Side-chain changes in a minibinder for a phage tail assembly chaperone

The target is a tail assembly chaperone from unclassified Caudoviricetes, possibly one domain of the full protein.

Target sequence: MKTFTDEQVTEAIERVVADRGEDYVYDNGRNKKWEQGCFYASKDGESPSCVVGFVVNALNPEAFRKIVEVEIGGGASFDVQDALAYTDGELNISTEARRALQKAQDEQDGGKPWGDALASYKAVLGDSGALDDGQDDACDCGCLDVEP

Starting minibinder: PSEEDYREMELLLERIARAKTDKEIAKQVAKLMIKIEKATEGESPYEARRIQQRYIARIYYILLKKGLDMEDLREMMKRYGEYEVYERFMRRAQ

This is the structural model for those sequences.
Amino acid sequence: MKTFTDEQVTEAIERVVADRGEDYVYDNGRNKKWEQGCFYASKDGESPSCVVGFVVNALNPEAFRKIVEVEIGGGASFDVQDALAYTDGELNISTEARRALQKAQDEQDGGKPWGDALASYKAVLGDSGALDDGQDDACDCGCLDVEP
Amino acid sequence: PSEEDYREMELLLERIARAKTDKEIAKQVAKLMIKIEKATEGESPYEARRIQQRYIARIYYILLKKGLDMEDLREMMKRYGEYEVYERFMRRAQ
């Protein structure tokens, strides 16, 4: 059983995007029209491919290998919730982090650069702390006046 | 697919997970494949394929926990009279 905090997940996706470059537009390396979207691993299964695959491998390579086994042996195009389930408890993260990773995957699959995927991850996670602070405290000191 | 469709598909997955014989596996997987085909009739071709592939991965994961793979499933479904369901479903999901 391996549990990771939202901060650990965020640091991992930030590092993944920084390493590849925020302008990178995902290419899954497949050319069949029904092989669109995220593949967690390269075709040979030896390296990560999509942004979520890189994040999982950075956090726990064993979790990554378990995902790859299902992807190669069974089928592709499964979402982050399924991918995490396939790790058999080797990568446990919050519901919010899962949803944020799913949004990053959706942006990537829609052709957005990984910098945009990271921004969307952060927006879903609610890590613009100003929104949390503003809605409850500092902005509520003034921002409840502008209730949307 | 409707929320009822998803609930029914999830119940069929649970039946596959609990199946103890090759025949039960073959029959329950066939029921799930037919249900998925019906539940995705109203979806775009892209979305239907995404759903179908997602459930193939889920079936495969259940098979892995039983020590089986997709080739074993194909042979079971052939043996127990469900080969046309298997072939049709797998062809559509590609």

All structures and binding changes described here are computed predictions, not laboratory measurements.

Mutant 1. The starting design receives p.Pro45Gly + p.Arg54Ser. Binder Pro45 lies in a loop with no steady target contact, while Arg54, on helix 3, forms a salt bridge with target Asp79. Predicted affinity rises sharply, and this mutant becomes the baseline. The binder shifts, with Ser54 hydrogen bonding to target Asp82 and Gln53 to the backbone of target Ser77, while Arg58 loses its salt bridge to Asp82. A smaller side chain or a more flexible loop may let the helix settle better, but the two effects are not separated.

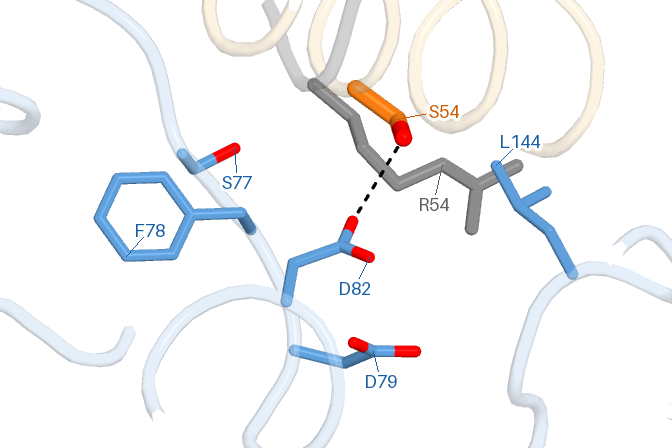
p.Arg54Ser near target Ser77, Phe78, Asp79 and Asp82, with the old side chain gray, the new one orange and target residues blue. Throughout, dashed lines are the polar contacts of just the one model drawn; the text counts only contacts that most of the models share.

Mutant 2. In p.Gln53Ile + p.Ser54Arg, both changes fall on helix 3, where Gln53 touches target Ala76 and bonds to the Ser77 backbone, and Ser54 bonds to Asp82. Predicted affinity falls steeply, so both are discarded. No reliable bound arrangement emerges. Isoleucine cannot supply glutamine's hydrogen bond, and arginine may be too long for this spot.

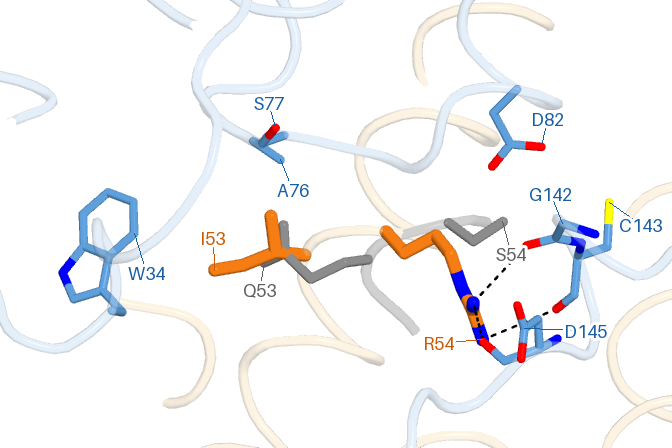
p.Gln53Ile + p.Ser54Arg with target Trp34, Ala76, Ser77 and Asp82.

Mutant 3. The single change p.Tyr61Lys replaces a helix 3 ring that rests on target Tyr86 and hydrogen bonds to Asp88. The mutant is expected to be a much weaker binder and is dropped. The model cannot place it with confidence. Lysine could in principle pair with Asp88, but a flexible chain is probably a poor substitute for ring packing against Tyr86.

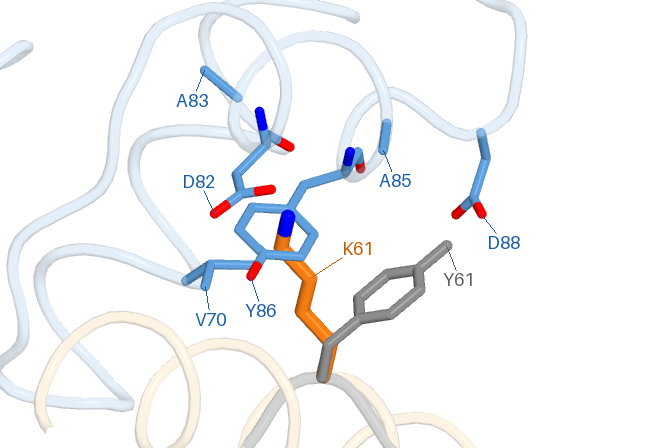
p.Tyr61Lys overlaid on the baseline pose, near target Ala85, Tyr86 and Asp88.

Mutant 4. Next comes p.Glu10Ile + p.Arg50Leu. Glu10, on helix 1, only grazes target Val146, and Arg50, on helix 3, has no steady partner in this baseline. Predicted affinity decreases greatly, and neither change is kept. The binding mode becomes uncertain, which such sparse contacts do not explain.

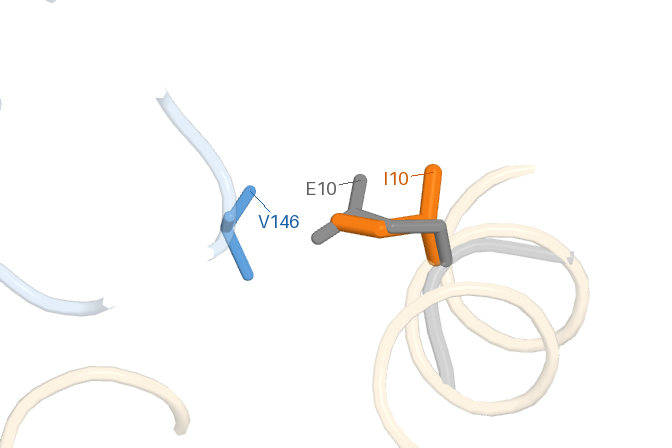
p.Glu10Ile superimposed on the baseline pose, beside target Val146.

Mutant 5. Here p.Ser54Arg + p.Glu82Ala alters the serine bonded to target Asp82 and a helix 5 glutamate with no lasting target contact. Predicted affinity falls a long way, leaving the baseline in place. Arg54 merely brushes target Ser77, Asp79 and Asp82. Binder Arg58 regains its salt bridge, but Gln53 loses its bond to the Ser77 backbone and Ala57 its packing on target Tyr86. The long arginine may disturb its neighbors' fit, although a contribution from Ala82 cannot be excluded.

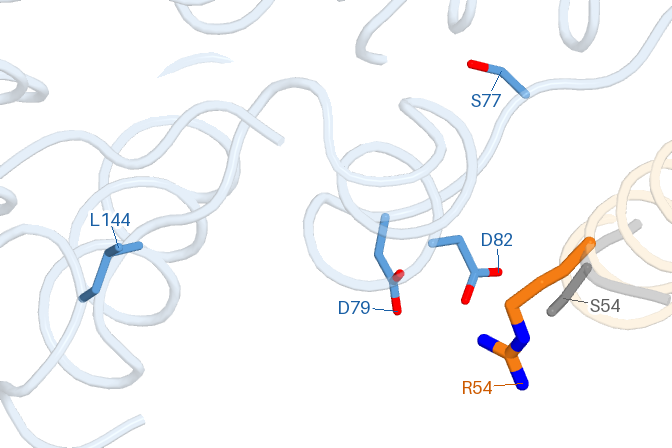
p.Ser54Arg among target Ser77, Asp79, Asp82 and Leu144.

Mutant 6. With p.Leu64Phe, a helix 3 leucine lying against target Glu69 becomes aromatic. A large decrease in predicted affinity follows, and leucine stays. No dependable complex is modelled. The rigid ring may need more room than this site offers, and it brings nothing to complement the glutamate's charge.

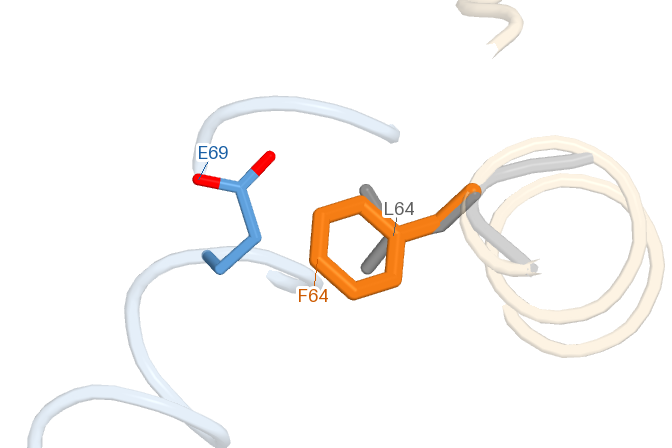
p.Leu64Phe laid onto the baseline pose, next to target Glu69.

Mutant 7. The pair p.Gln52Leu + p.Arg79Lys affects helices 3 and 4, at positions without steady target contacts. Predicted affinity increases, and both changes enter the baseline. Neither new residue engages the target, but the binder moves and its terminal Gln94 settles against target Trp34. Any benefit is probably indirect, perhaps through the binder's own helix packing, and cannot be assigned to either change.

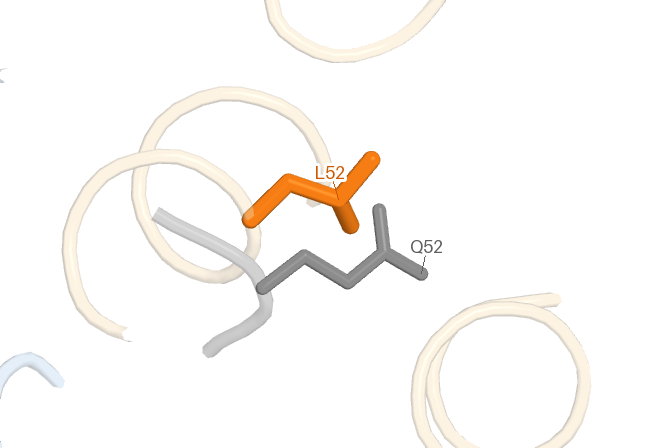
p.Gln52Leu, with no target residue near enough to be drawn.

Mutant 8. In p.Gln53Arg + p.Ala57Lys, two helix 3 residues become long and positive. Gln53 contacts target Ala76 and hydrogen bonds to Ser77, while Ala57 nestles against target Phe78 and Tyr86. This is expected to be a far weaker binder, and it is set aside. Its placement is unreliable. Lysine plausibly overfills the aromatic space that holds alanine's methyl group, though replacing Gln53 could also be costly.

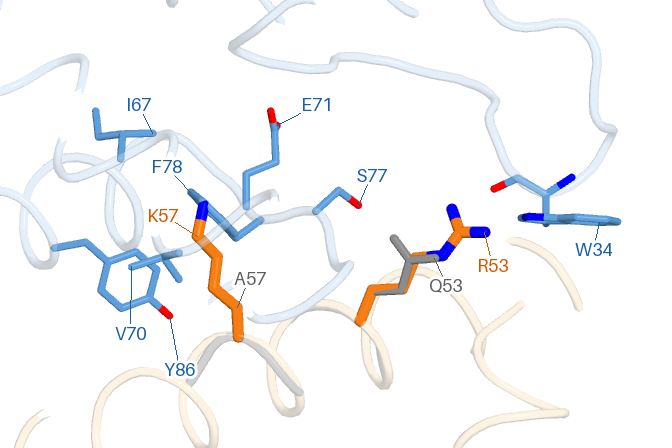
p.Gln53Arg + p.Ala57Lys overlaid on the baseline pose, near target Val70, Ser77, Phe78 and Tyr86.

Mutant 9. The changes p.Gly45Pro + p.Ser54Arg restore two starting residues, replacing a loop glycine without target contacts and the serine bonded to target Asp82. Predicted affinity falls heavily, so Gly45 and Ser54 remain. The binder shifts and Arg58 again pairs with Asp82, while Arg54 only skims target Ser77, Asp79 and Asp82. Arginine's return accompanies a loss in mutants 2, 5 and 9, which suggests that it suits position 54 poorly, although it is never tested alone.

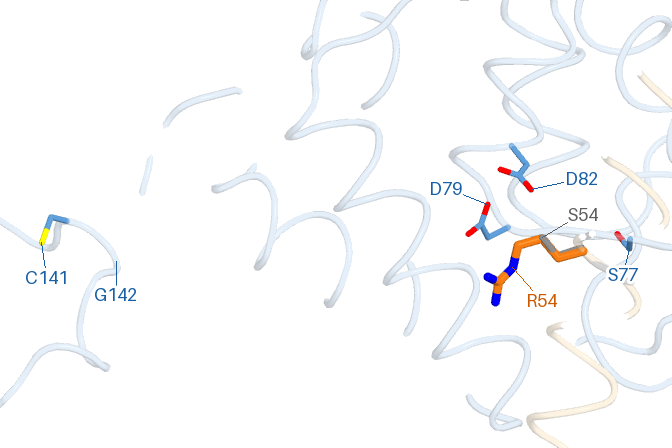
p.Ser54Arg with target Ser77, Asp79, Asp82 and Cys141.

Mutant 10. Two light contacts are altered by p.Lys65Thr + p.Met70Ser: helix 3 Lys65 with target Asp88, and helix 4 Met70 with target Gly73 and Gly74. Predicted affinity decreases markedly, and the baseline stands. The model finds no convincing placement. Losing a positive charge near Asp88 could matter, as could weakening the binder's helices with threonine and serine.

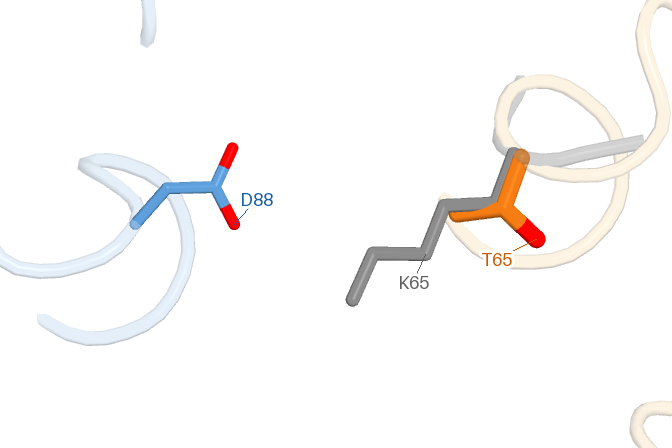
p.Lys65Thr superimposed on the baseline pose, beside target Asp88.

Mutant 11. Both changes in p.Glu47Gln + p.Tyr61Arg lie on helix 3. Glu47 has no steady partner, whereas Tyr61 packs against target Tyr86 and bonds to Asp88. The expected result is a much weaker binder, which is not carried forward. Its bound position is uncertain. The effect of Gln47 is unknown, but the resemblance to mutant 3 suggests that positive charge cannot stand in for the tyrosine ring.

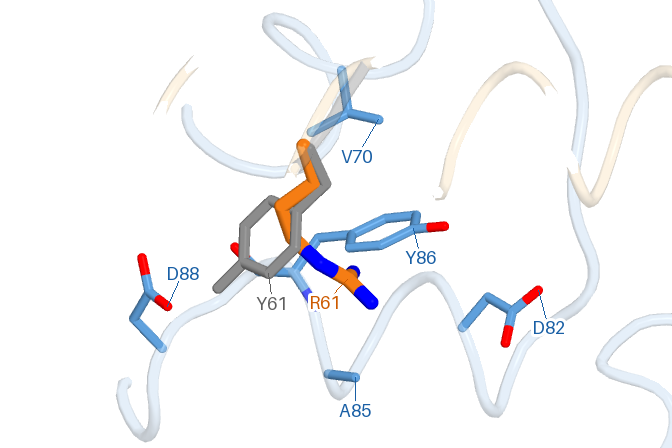
p.Tyr61Arg laid onto the baseline pose, near target Asp82, Tyr86 and Asp88.

Mutant 12. The combination p.Ile51Asp + p.Met70Phe replaces a helix 3 isoleucine with no steady target contact and the methionine that grazes target Gly73 and Gly74. Predicted affinity falls substantially, and both changes are rejected. Yet Phe70 packs against Gly74, and binder Arg49 reaches target Trp34, so the contacts do not account for the loss. Asp51 makes none, but aspartate is a poor helix former and adds negative charge opposite an acidic target.

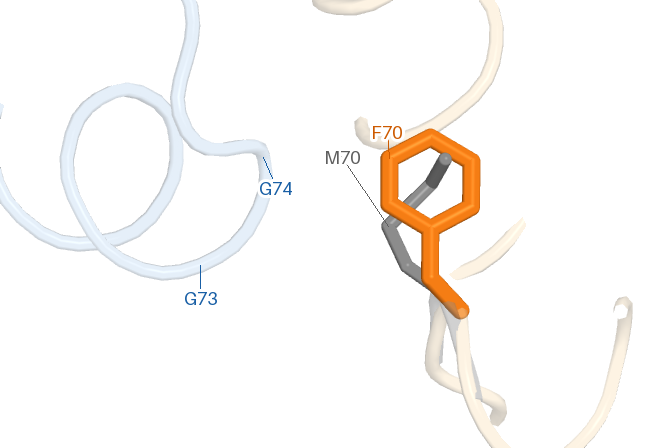
p.Met70Phe beside target Gly73 and Gly74.

Mutant 13. In p.Tyr6Glu + p.Tyr60Asn, two tyrosines are exchanged. Tyr6, on helix 1, does not engage the target, while Tyr60, on helix 3, covers target Val70, Gly73 and Gly74. Predicted affinity decreases steeply, so both tyrosines stay. No trustworthy complex results. Glycines leave backbone exposed for a flat ring to lie on, and asparagine probably covers too little of it. Glu6 may separately disturb the binder's fold.

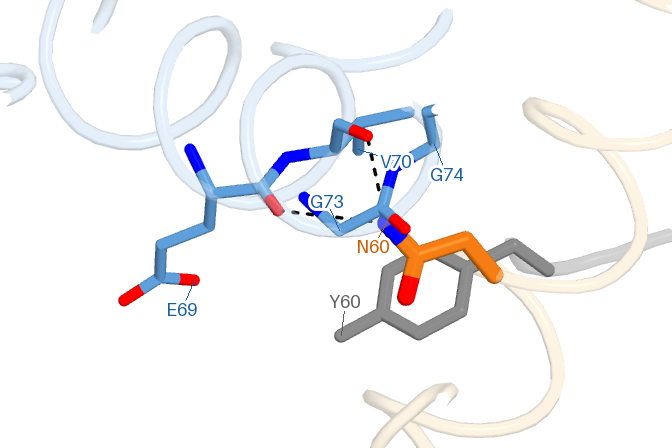
p.Tyr60Asn with target Glu69, Val70, Gly73 and Gly74.

Mutant 14. On its own, p.Arg50His shortens a helix 3 side chain that now leans on target Cys141. Predicted affinity is essentially unchanged, and the baseline keeps arginine. His50 makes no steady contact, suggesting that the touch on Cys141 contributes little in this arrangement.

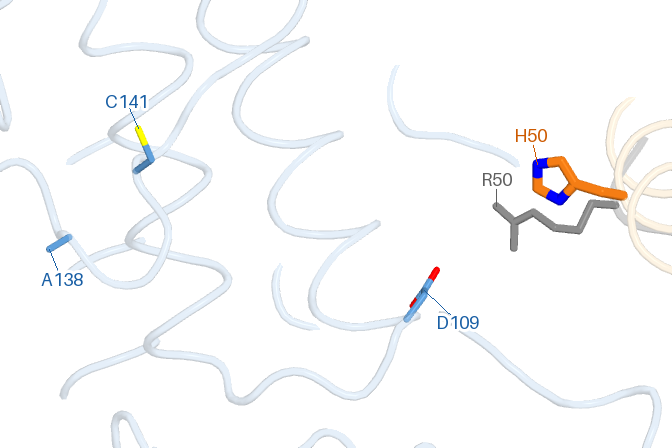
p.Arg50His near target Asp109, Ala138 and Cys141.

Mutant 15. The neighboring change p.Arg49Tyr replaces a helix 3 arginine that has no steady target partner. Predicted affinity rises, making this the new baseline. Tyr49 packs against target Trp34 and hydrogen bonds to Asn31, plausibly anchoring the helix through both ring and hydroxyl. The binder shifts, bringing its Tyr46 against target Trp34 and Gly37 and into a hydrogen bond with Asp109. Gln53 gives up its packing on Ala76 and its bonds to Ser77.

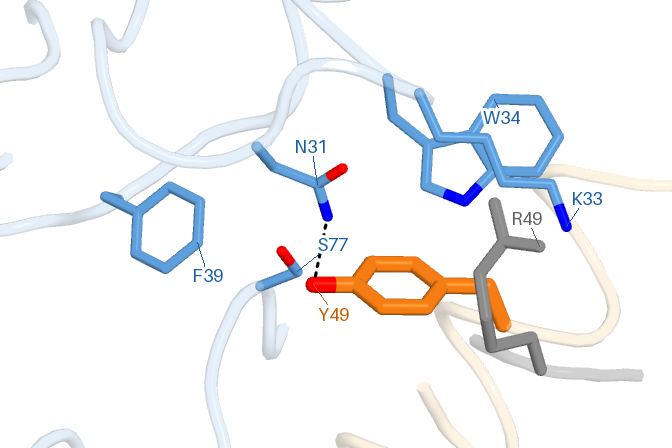
p.Arg49Tyr among target Asn31, Lys33, Trp34 and Phe39.

Mutant 16. With p.Tyr46Asp + p.Arg58Tyr, helix 3 loses one ring and gains another. Tyr46 contacts target Trp34, Gly37 and Asp109, and Arg58 shares a backbone hydrogen bond with target Tyr86. A much weaker binder is expected, and the pair is dropped. Tyr58 keeps that bond, packs against Asp82 and Tyr86, and bonds to Asp82, but Asp46 engages nothing. As the binder moves, Tyr49 loses target Asn31 and Arg50 loses Ser77, while Gln53 regains contacts with Ala76 and Ser77. Removing the ring and placing a negative charge near Asp109 may outweigh anything Tyr58 adds.

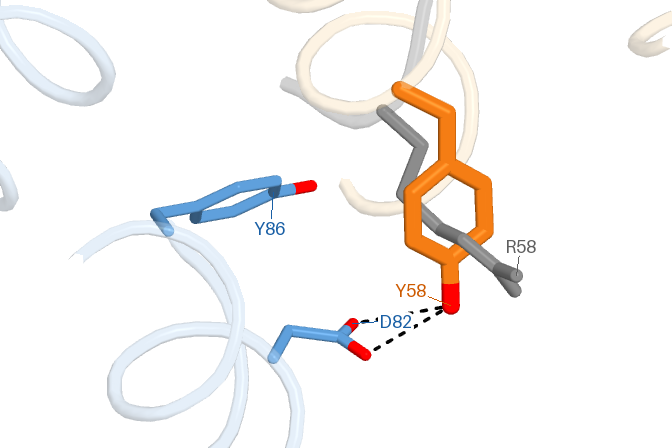
p.Arg58Tyr beside target Asp82 and Tyr86.

Mutant 17. The change p.Tyr60Lys replaces the ring over target Val70, Gly73 and Gly74, this time with no accompanying change. Predicted affinity falls drastically, and Tyr60 is retained. The model gives no secure placement. Consistent with mutant 13, this patch appears to need a broad, flat side chain, despite the negative charge of nearby target Glu69.

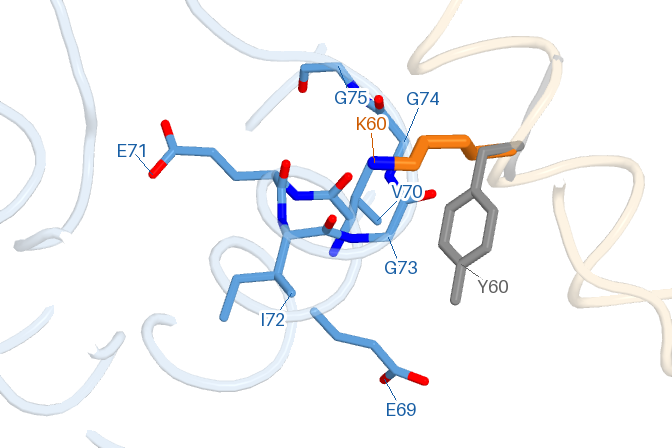
p.Tyr60Lys overlaid on the baseline pose, near target Glu69, Val70, Gly73 and Gly74.

Mutant 18. In p.Arg50Phe, the arginine being replaced has new partners since mutant 15. It rests on target Ser77, hydrogen bonds to that residue's backbone and to Gln105, and forms salt bridges with Asp106 and Asp109. Predicted affinity decreases sharply, so arginine stays. Phe50 keeps only the packing on Ser77. Binder Tyr60 gains target Glu69, but Tyr46 loses Gly37 and Asp109, and Tyr49 loses Asn31. Phenylalanine cannot sustain the polar network, and histidine was probably tolerated earlier because that network had not yet formed.

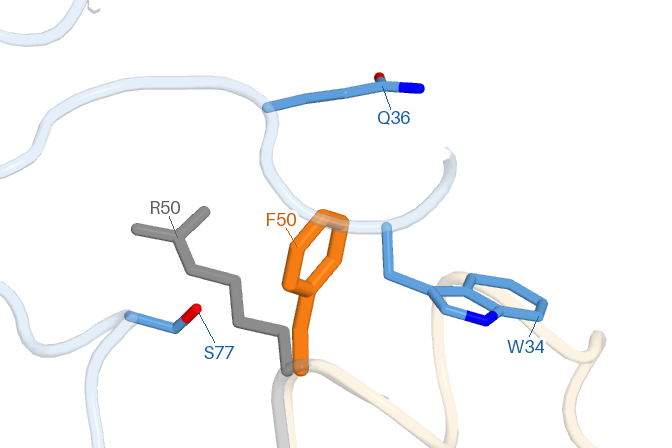
p.Arg50Phe with the baseline binder laid onto the mutant's pose, near target Trp34, Gln36 and Ser77.

The best design overall is mutant 15, carrying p.Pro45Gly + p.Arg49Tyr + p.Gln52Leu + p.Arg54Ser + p.Arg79Lys. Its interface is modelled with confidence, and it is expected to be a far stronger binder than the starting design.

Final minibinder: PSEEDYREMELLLERIARAKTDKEIAKQVAKLMIKIEKATEGESGYEAYRILQSYIARIYYILLKKGLDMEDLREMMKKYGEYEVYERFMRRAQ

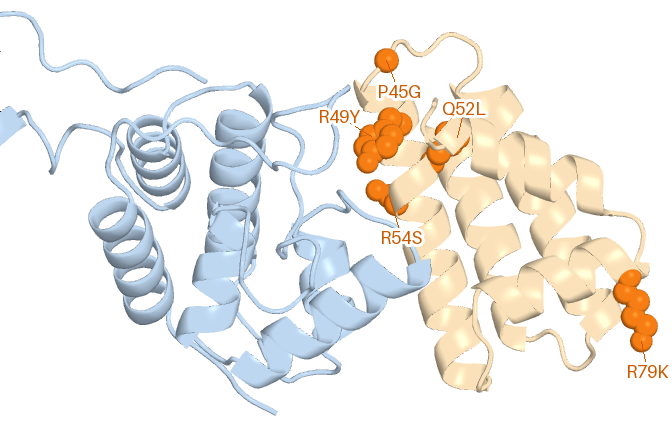
The whole final complex, with the target pale blue, the binder pale orange and side chains that differ from the start as orange spheres.

For this target, the predictions favor an interface carried by binder helix 3, with aromatic residues toward both ends. At one end, Tyr46 and Tyr49 pack against target Trp34 and hydrogen bond to Asp109 and Asn31, respectively. Beside them, position 50 favors arginine, which can reach target Ser77, Gln105, Asp106 and Asp109. At the other end, Tyr60 covers target Val70, Gly73 and Gly74, and Tyr61 rests on Tyr86 while bonding to Asp88 and the Ala85 backbone.

Between these anchors, small side chains appear to fit best, though the evidence comes from paired changes. In the final model, Ser54 lies against target Phe78, and Ala57 against Gly75, Phe78 and Tyr86. Gln53 bonds to the target's Ala76 backbone, Ile56 covers Gly74 and Gly75, and Arg58 keeps its backbone bond with Tyr86.

The predictions disfavor lysine at 60 or 61 and phenylalanine at 50 or 64. Less directly, they argue against long, charged side chains at 54 and 57 and aspartate at 46 or 51. Although the target is acidic, they favor positive charge where it meets well-placed partners, and flat rings or small side chains where the surface calls for close packing.